The site considered here, on an ArpU family phage transcriptional regulator from Paenibacillus, poses a problem of mixed chemistry. Its helices and an intervening loop present positive charges, hydroxyl groups and nonpolar side chains close together. A binder has to cover the greasy surface without stranding polar groups that would otherwise be satisfied by water.

Target sequence: MTSREAKAIIEQIFDKYRKFKVVRVATNENTPEMNFLHLVESIVDQLEPDEKRVVQERYMKQKRITDMHVYTFQFDPPISAVTYTKIRKAAFDKLLYTFKKLELY

Starting binder, an 81-residue minibinder: GPLSPRELRQLIRILYRLAMENARPFDRVEELSEEAEDPEVGGEEREEKKAEVARLQREAERIHGKFMRELNRGIARQQQQ

Modelled complex:
């Protein structure tokens, strides 16, 4: 799988995540939308702390911020772009493996 | 001593410029890395792209170092009496 293909899959899944989160209603109903949200959040919660921060800040919030914003402003202290890229790749590898096993793509 | 309002504005401008300078190598590294994966790219061209990625990553590390030195200098100034 190429890096471009990997990024496209990650973007597709988290686009769906953000859309479903907008329409979430505080109910006790089990809908396919709520099951998907719960599943994605559970998978992300298993990432290493730095990996989780990257995914949550870059992909899971409604207001999208850039990679540079994440490594400069969402880490204290700030991390380098090289360190950020390593963390993001580790996160993507883990997410894509799990998403594939769960047939989310 | 502590930073005056003018000095603080100057520090913010310096840090912003360094952050934006760092973003350019990042975007180019992402682009070149994807291009290097293209099977239509010949072996020599692929190695040239990989070498440029390495150069840009070293540049990004240098810019980050400057950013952190300026930030830490400002923090130290704010702690002076």
């Amino acid at each position: 799988m190429t890096s471009r293909e990997a990024k496209a899959i990650i973007e597709q899944i988290f686009d769906k995540y953000r859309k479903f989160k907008v329409v979430r209603v505080a109910t006790n109903e089990n809908t396919p939308e709520m099951n998907f949200l719960h599943l994605v959040e559970s998978i992300v919660d298993q990432l290493e702390p730095d990996e989780k921060r990257v995914v949550q800040e870059r992909y899971m919030k409604q207001k999208r911020i850039t990679d540079m914003h994440v490594y400069t402003f969402q880490f204290d202290p700030p991390i380098s772009a090289v360190t950020y890229t390593k963390i993001r790749k580790a996160a993507f590898d883990k997410l894509l493996y799990t998403f594939k096993k769960l047939e989310l793509y | 001593g502590p930073l005056s309002p003018r000095e603080l504005r100057q520090l913010i401008r310096i840090l912003y410029r360094l952050a934006m300078e760092n973003a350019r190598p990042f975007d180019r590294v992402e682009e070149l890395s994807e291009e290097a994966e293209d099977p239509e790219v010949g072996g020599e061209e692929r190695e040239e792209k990989k070498a440029e990625v390495a150069r840009l990553q070293r540049e990004a590390e240098r810019i980050h170092g400057k950013f952190m030195r300026e930030l830490n200098r400002g923090i130290a100034r704010q702690q002076q009496q």

In the starting model, the binder's first helix runs past the target's M68, Y71 and Y84 and brings glutamates up to its R4, K7 and R88. The second helix lies along the target loop from P78 to S80 and reaches V82. All structures and binding effects described here are computed, and only experiment could confirm them.

Each mutant carries one or more swaps in the binder and is compared with the parent sequence, meaning the best design at that point.

## Mutant 1: E61→V

Probably, E61→V leaves the binder holding the target far less tightly. In the parent sequence, E61 on the second helix hydrogen-bonds to the target's S80 and rests against its V82. Valine is shorter and cannot form that side-chain bond, and the mutant cannot be placed reliably on the target. This suggests that a nonpolar group alone is not enough here, despite the neighbouring target valine.

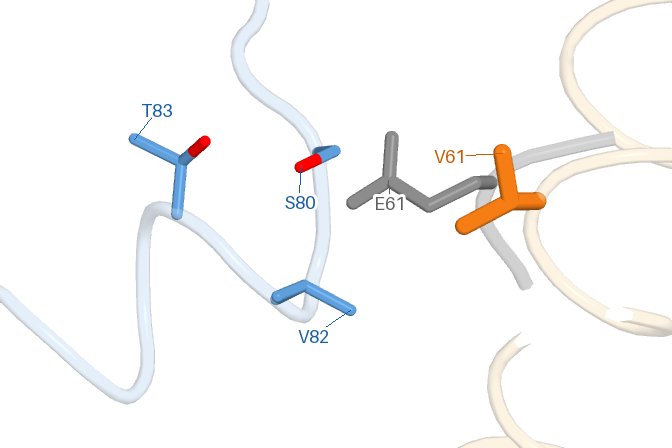
E61→V laid onto the earlier pose, with the old side chain in gray, the new one in orange and target residues S80, V82 and T83 in blue. Dashes in these pictures mark polar contacts in a single prediction; some don't hold up in repeat predictions, and the text doesn't count them.

## Mutant 2: N22→S

With N22→S, predicted binding goes up. On the first helix, N22 hydrogen-bonds to the target's Y71; serine keeps a hydrogen bond and also nestles against that tyrosine. Elsewhere, the binder's Y16, A19 and F26 gain contact with the target's F73, M68 and A81, respectively. The smaller polar side chain plausibly lets the helix settle closer. This mutant becomes the parent sequence.

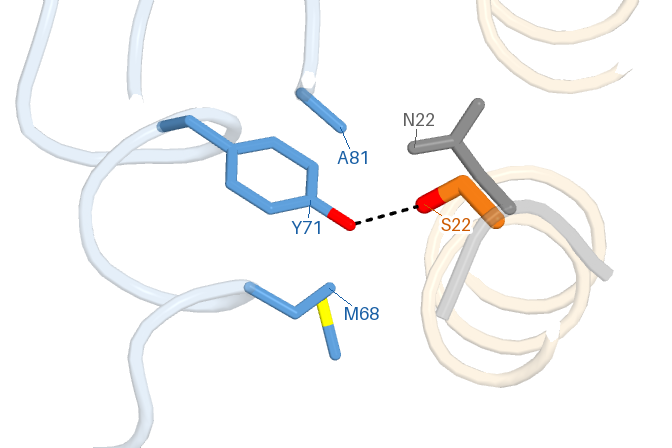
N22→S beside target residues M68, Y71 and A81.

## Mutant 3: F26→R/F67→I

In the F26→R/F67→I mutant, interaction with the target is expected to be strongly disfavoured. The binder's F26 normally lies against the target's D67, Y71, A81 and Y84, while F67, on the second helix, covers the target's T72 and P78. The mutant adopts a different pose, in which R26 forms a salt bridge with the target's D93 but sits near the like charge of K89, and I67 finds no lasting partner. Putting a charge into a largely nonpolar patch is a likely cost, although the effects of the two swaps cannot be separated.

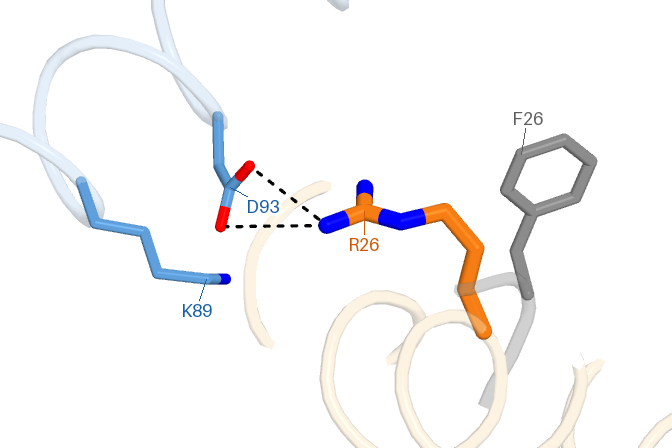
F26→R with target residues K89 and D93, the old binder laid onto the new pose.

## Mutant 4: Y16→M

In terms of binding, Y16→M presumably puts the binder on a par with the parent sequence. Methionine takes over the tyrosine's contact with the target's F73, while the binder's A19 loses touch with the target's M68. This first-helix position apparently has no special need for a ring or a hydroxyl. Y16 is retained.

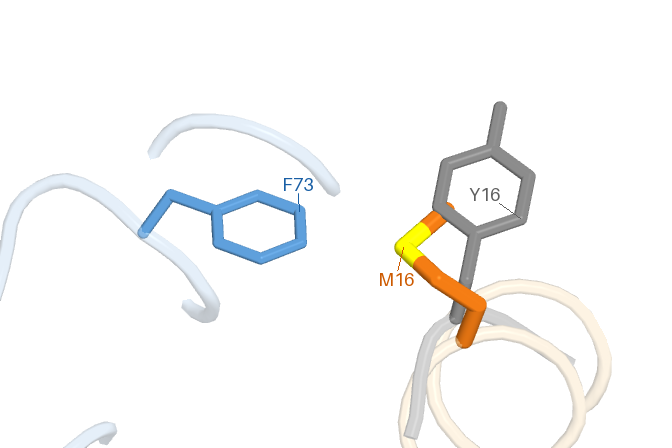
Y16→M next to target residue F73.

## Mutant 5: E30→P/E34→D

Under E30→P/E34→D, the computed affinity moves sharply downward. In the parent sequence, these first-helix glutamates form salt bridges, E30 with the target's K7 and R88, and E34 with its R4 and K7. In the mutant the pose shifts. P30 meets the target's Y84 and hydrogen-bonds through its backbone to R88, while D34 pairs with R88 and makes a backbone hydrogen bond to S3.

The binder's D27, V29 and D38 find new contacts, but its A19, S22 and F26 lose theirs with the target's M68, Y71 and D67, respectively. Proline removes a charge and tends to distort helices, and aspartate has less reach than glutamate, so either could be responsible.

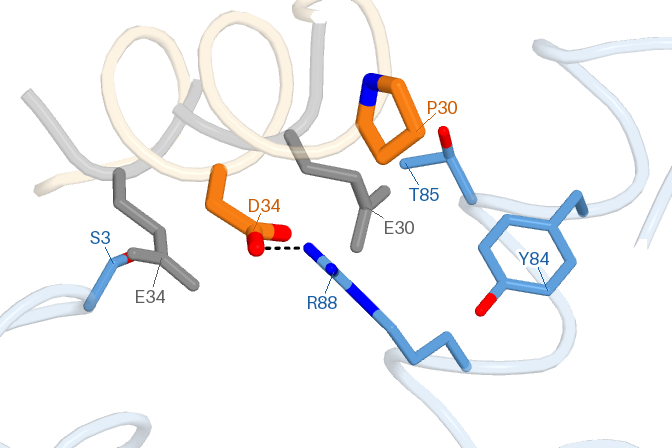
E30→P/E34→D with target residues S3, Y84, T85 and R88, the old binder laid onto the new pose.

## Mutant 6: S22→Q/K49→L

The S22→Q/K49→L mutant probably binds the target less tightly. The binder's Q22 abandons the target's Y71, instead touching A81 and hydrogen-bonding to its backbone, and the binder's Y16 parts from the target's F73. Position 49, on the second helix, has no consistent contact as either lysine or leucine. Suspicion therefore falls on the longer side chain at 22, though this pair alone cannot settle the matter.

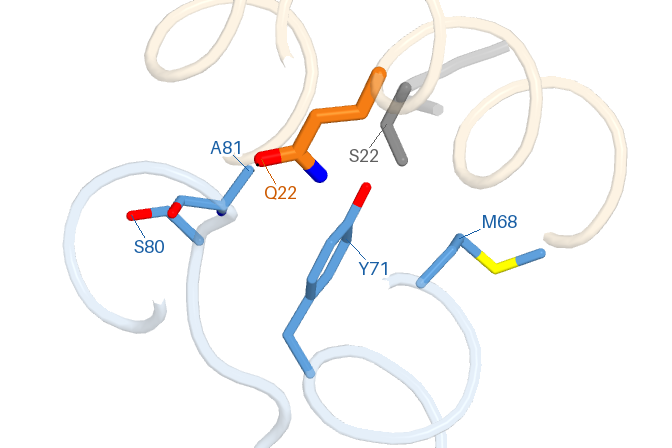
S22→Q among target residues M68, Y71, S80 and A81.

## Mutant 7: P25→V/K66→R

With P25→V/K66→R, modelled binding goes up. Neither position holds a steady contact with the target, before or after, so direct contacts do not explain the gain. Elsewhere, the binder's S22 adds a backbone hydrogen bond to the target's Y71, and its Y16 loses the target's F73. Removing a proline may let the first helix adjust near S22, but the arginine on the second helix could also contribute. Both swaps are carried into the new parent sequence.

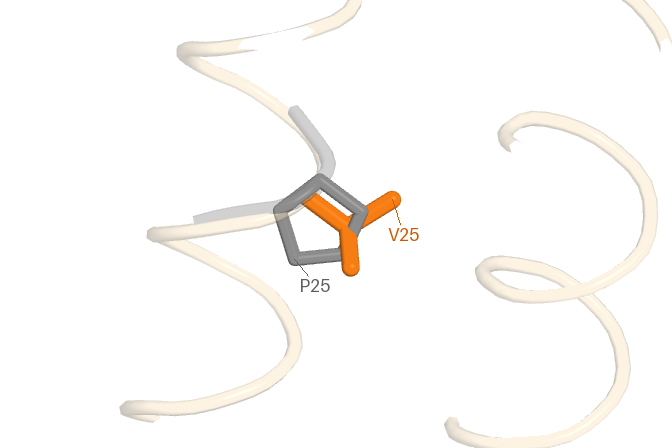
P25→V, with no target residue close enough to be drawn.

## Mutant 8: F67→L

Under F67→L, interaction with the target is predicted to be essentially unaffected. The binder's phenylalanine spans the target's T72 and P78, whereas leucine reaches only P78. Covering the proline with a nonpolar side chain seems to be sufficient. The parent sequence keeps F67.

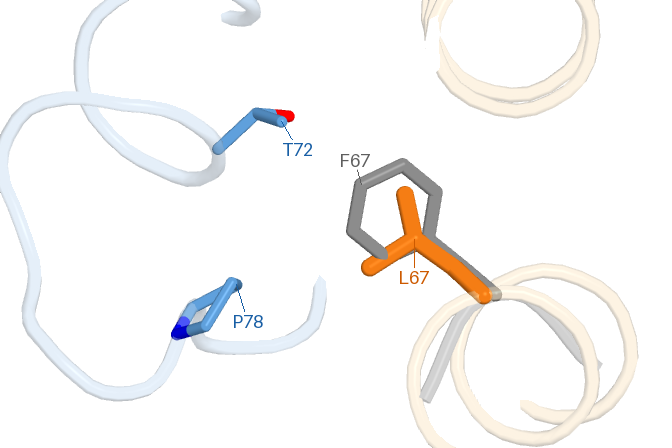
F67→L beside target residues T72 and P78.

## Mutant 9: S22→L/E61→Y

As a binder of this target, S22→L/E61→Y is presumably far inferior to the parent sequence. No dependable bound arrangement emerges. Leucine lacks the hydroxyl that the binder's S22 offers to the target's Y71, and tyrosine puts a bulky ring where E61 meets the target's S80 and V82. Each helix thus has a hydrogen-bonding position disturbed, and the blame cannot be divided between them.

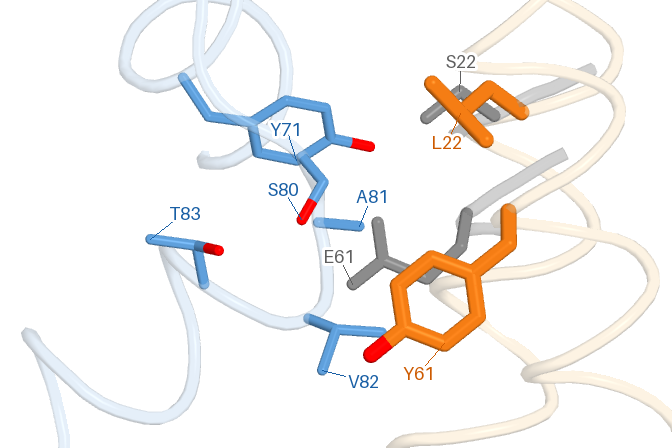
S22→L/E61→Y laid onto the earlier pose, with target residues Y71, S80, A81, V82 and T83.

## Mutant 10: A19→L/E61→R

Under A19→L/E61→R, the expected affinity falls steeply. The binder's A19, on the first helix, already touches the target's M68, so leucine may be too large for the gap. At 61, arginine reverses the charge and replaces a hydrogen-bond acceptor with a donor beside the target's S80. Both explanations are tentative, since the modelling finds no convincing complex.

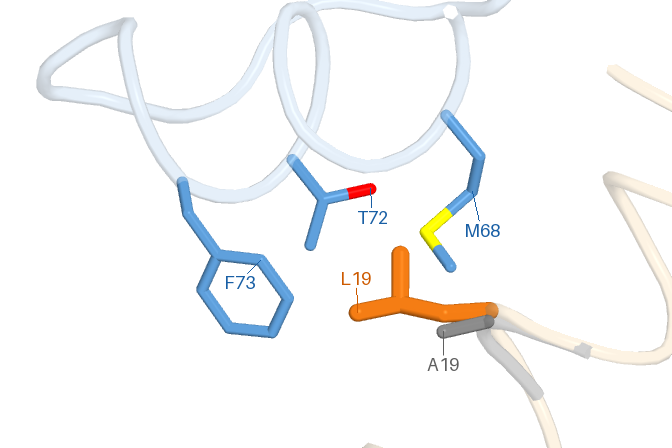
A19→L laid onto the earlier pose, with target residues M68, T72 and F73.

## Mutant 11: M20→Y/F26→M

Probably, M20→Y/F26→M loosens the binder's hold on the target. On the first helix, Y20 makes full contact with the target's M68, which the methionine only grazed. However, M26 touches just the target's A81 and V82, giving up D67, Y71 and Y84. The binder's A23 gains a backbone hydrogen bond to the target's Y71, but S22 loses its bonds to that residue and E37 no longer rests against the target's S3. A flexible chain may be a poor substitute for a broad ring among tyrosines, though Y20 could also be displacing the helix.

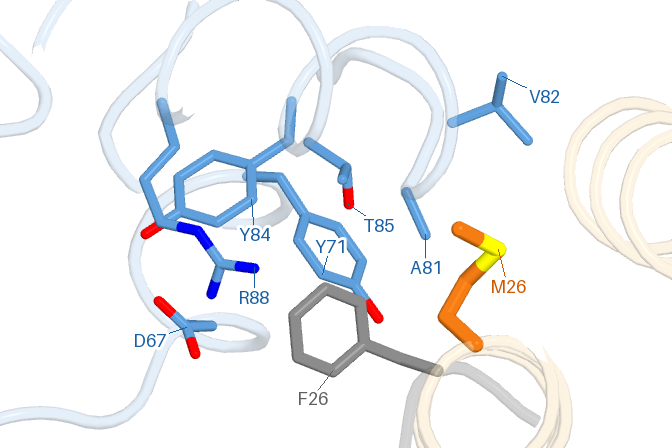
F26→M with target residues D67, Y71, A81, V82, Y84, T85 and R88.

## Mutant 12: E30→Q/E61→P

With E30→Q/E61→P, predicted binding goes down a long way, and the binder's position becomes uncertain. Glutamine has nearly the shape of E30 but lacks the charge for salt bridges with the target's K7 and R88. Proline at 61 removes the carboxylate facing the target's S80 and may kink the second helix. Because a swap at 61 alone can be this damaging, the mutant says little about glutamine at 30.

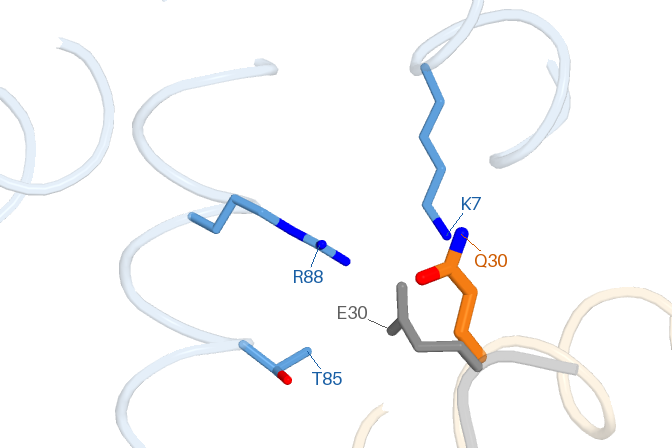
E30→Q laid onto the earlier pose, with target residues K7, T85 and R88.

## Mutant 13: S22→Q

With S22→Q on its own, interaction with the target is computed to be disfavoured. As in mutant 6, glutamine turns to the target's A81 and its backbone, and the hydrogen bonds to Y71 disappear. The binder's A19 also loses the target's M68, and F26 loses Y71. Here the swap is isolated, and it suggests that a long side chain at 22 unseats its neighbours even when it finds a hydrogen bond of its own.

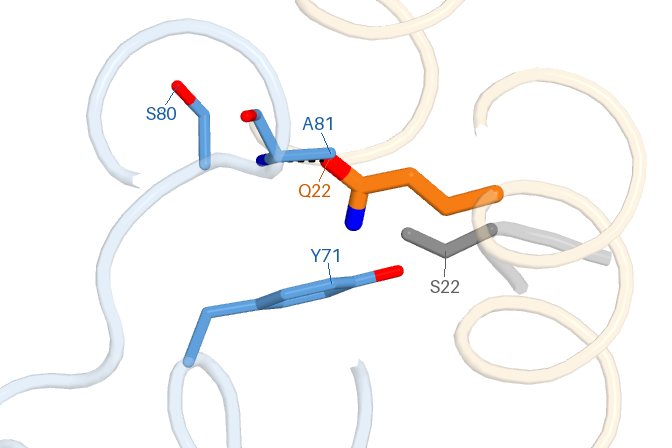
S22→Q beside target residues Y71, S80 and A81.

## Mutant 14: E61→Y/L71→M

In terms of binding, E61→Y/L71→M presumably leaves the binder well below the parent sequence. No trustworthy pose is found. The binder's L71, late in the second helix, lies against the target's P78, and methionine is a fairly conservative replacement. The likelier cause is tyrosine displacing the glutamate that bonds to the target's S80, a swap shared with mutant 9, but neither change is tested alone.

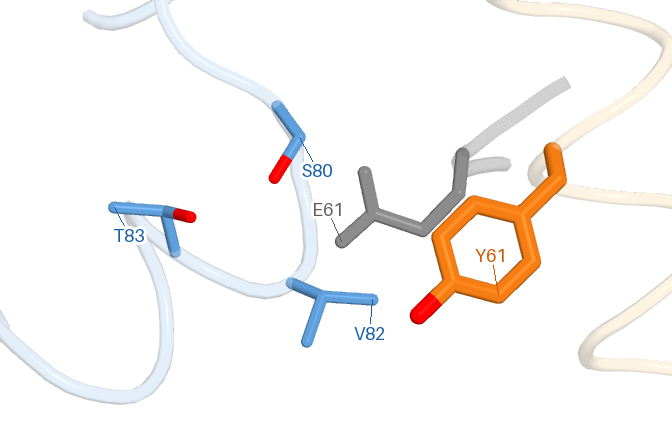
E61→Y near target residues S80, V82 and T83.

## Mutant 15: E37→I/H64→Y

Under E37→I/H64→Y, the modelled affinity moves far downward. The binder's E37 lies against the target's T2 and S3, hydrogen-bonding to both the side chain and the backbone of S3, which an isoleucine side chain cannot do. Its H64 fits along the target's P78, I79 and S80, where a larger ring may be crowded. The mutant has no well-defined placement from which to tell these possibilities apart.

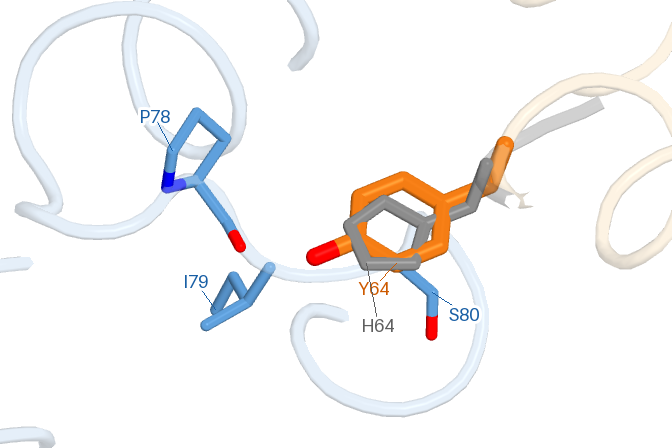
H64→Y laid onto the earlier pose, with target residues P78, I79 and S80.

## Mutant 16: A60→I

A60→I probably leaves the binder gripping the target less tightly. On the second helix, A60 only brushes the target's A81 and V82, and isoleucine presses against both. Yet on the first helix, S22 loses its backbone hydrogen bond to the target's Y71, and F26 loses contact with the same tyrosine. The added bulk seems to act as a wedge, improving local contact at the expense of the other helix.

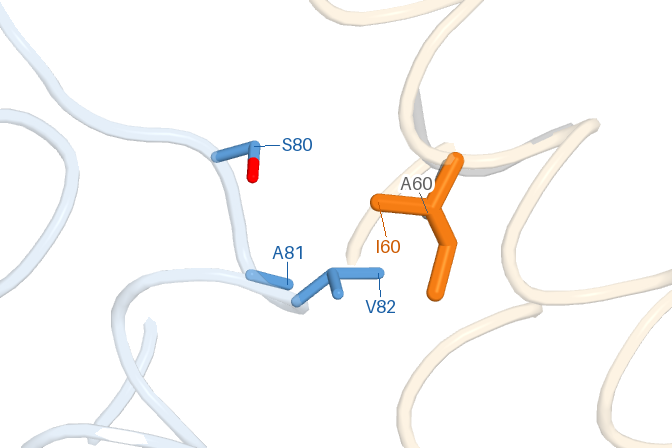
A60→I against target residues S80, A81 and V82.

## Mutant 17: A23→N/M68→Y

With A23→N/M68→Y, expected binding drops greatly. The binder's A23 sits against the target's M68, while the binder's own M68, on the second helix, touches the target's P78. Asparagine brings a larger, polar group to a nonpolar contact, and tyrosine replaces a pliable chain with a rigid ring. Either might spoil the fit, but the predicted complex is too uncertain to show which.

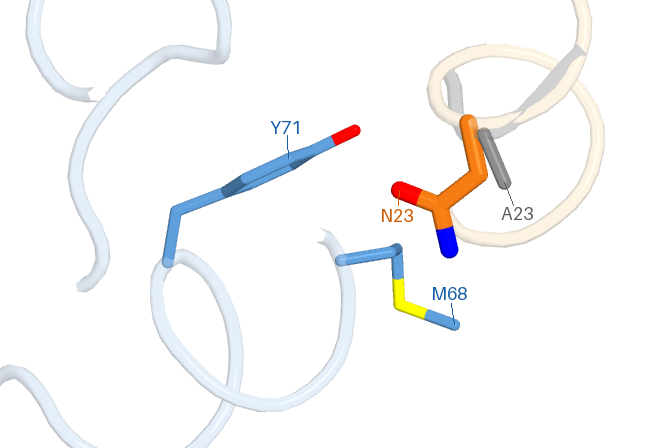
A23→N laid onto the earlier pose, with target residues M68 and Y71.

## What the predictions favour

The best design overall is mutant 7, which carries N22→S/P25→V/K66→R. It is predicted to bind far better than the starting binder, and its interface is modelled with confidence.

Final sequence: GPLSPRELRQLIRILYRLAMESARVFDRVEELSEEAEDPEVGGEEREEKKAEVARLQREAERIHGRFMRELNRGIARQQQQ

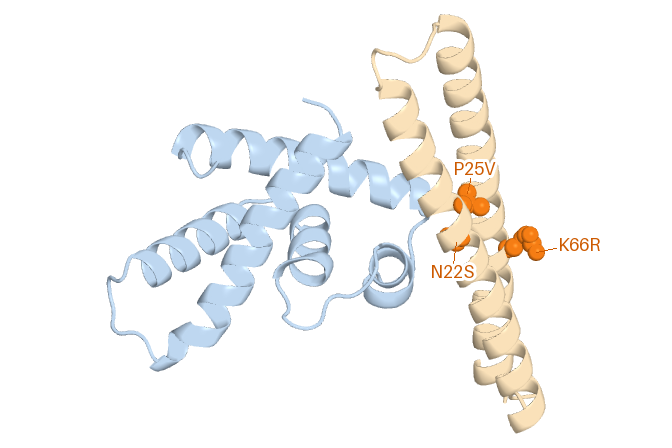
The whole final complex, with the target in pale blue, the binder in pale orange and the side chains that differ from the start as orange spheres.

On the binder's first helix, the predictions favour a small hydrogen-bonding residue at 22, with serine preferred to asparagine or glutamine for meeting the target's Y71. The best design also keeps alanines at 19 and 23 against the target's M68, an aromatic ring at 26 between Y71 and Y84, glutamates at 30 and 34 facing the basic cluster of R4, K7 and R88, and a glutamate at 37 bonding to S3. These positions were changed only in pairs, so their individual requirements are less certain.

On the second helix, the clearest preference is for E61 against the target's S80 and V82, since every mutant that replaces it fares far worse. Beside it, position 60 is better left small. The binder's H64, F67, M68 and L71 enclose the target's P78, and leucine serves about as well as phenylalanine at 67.

The changes to avoid are those that remove polar partners from the target's hydroxyls and charges, add bulk where the surfaces already meet, or introduce proline into an interface helix. In these models, a new contact is worth little if it pulls the first helix away from the target's Y71.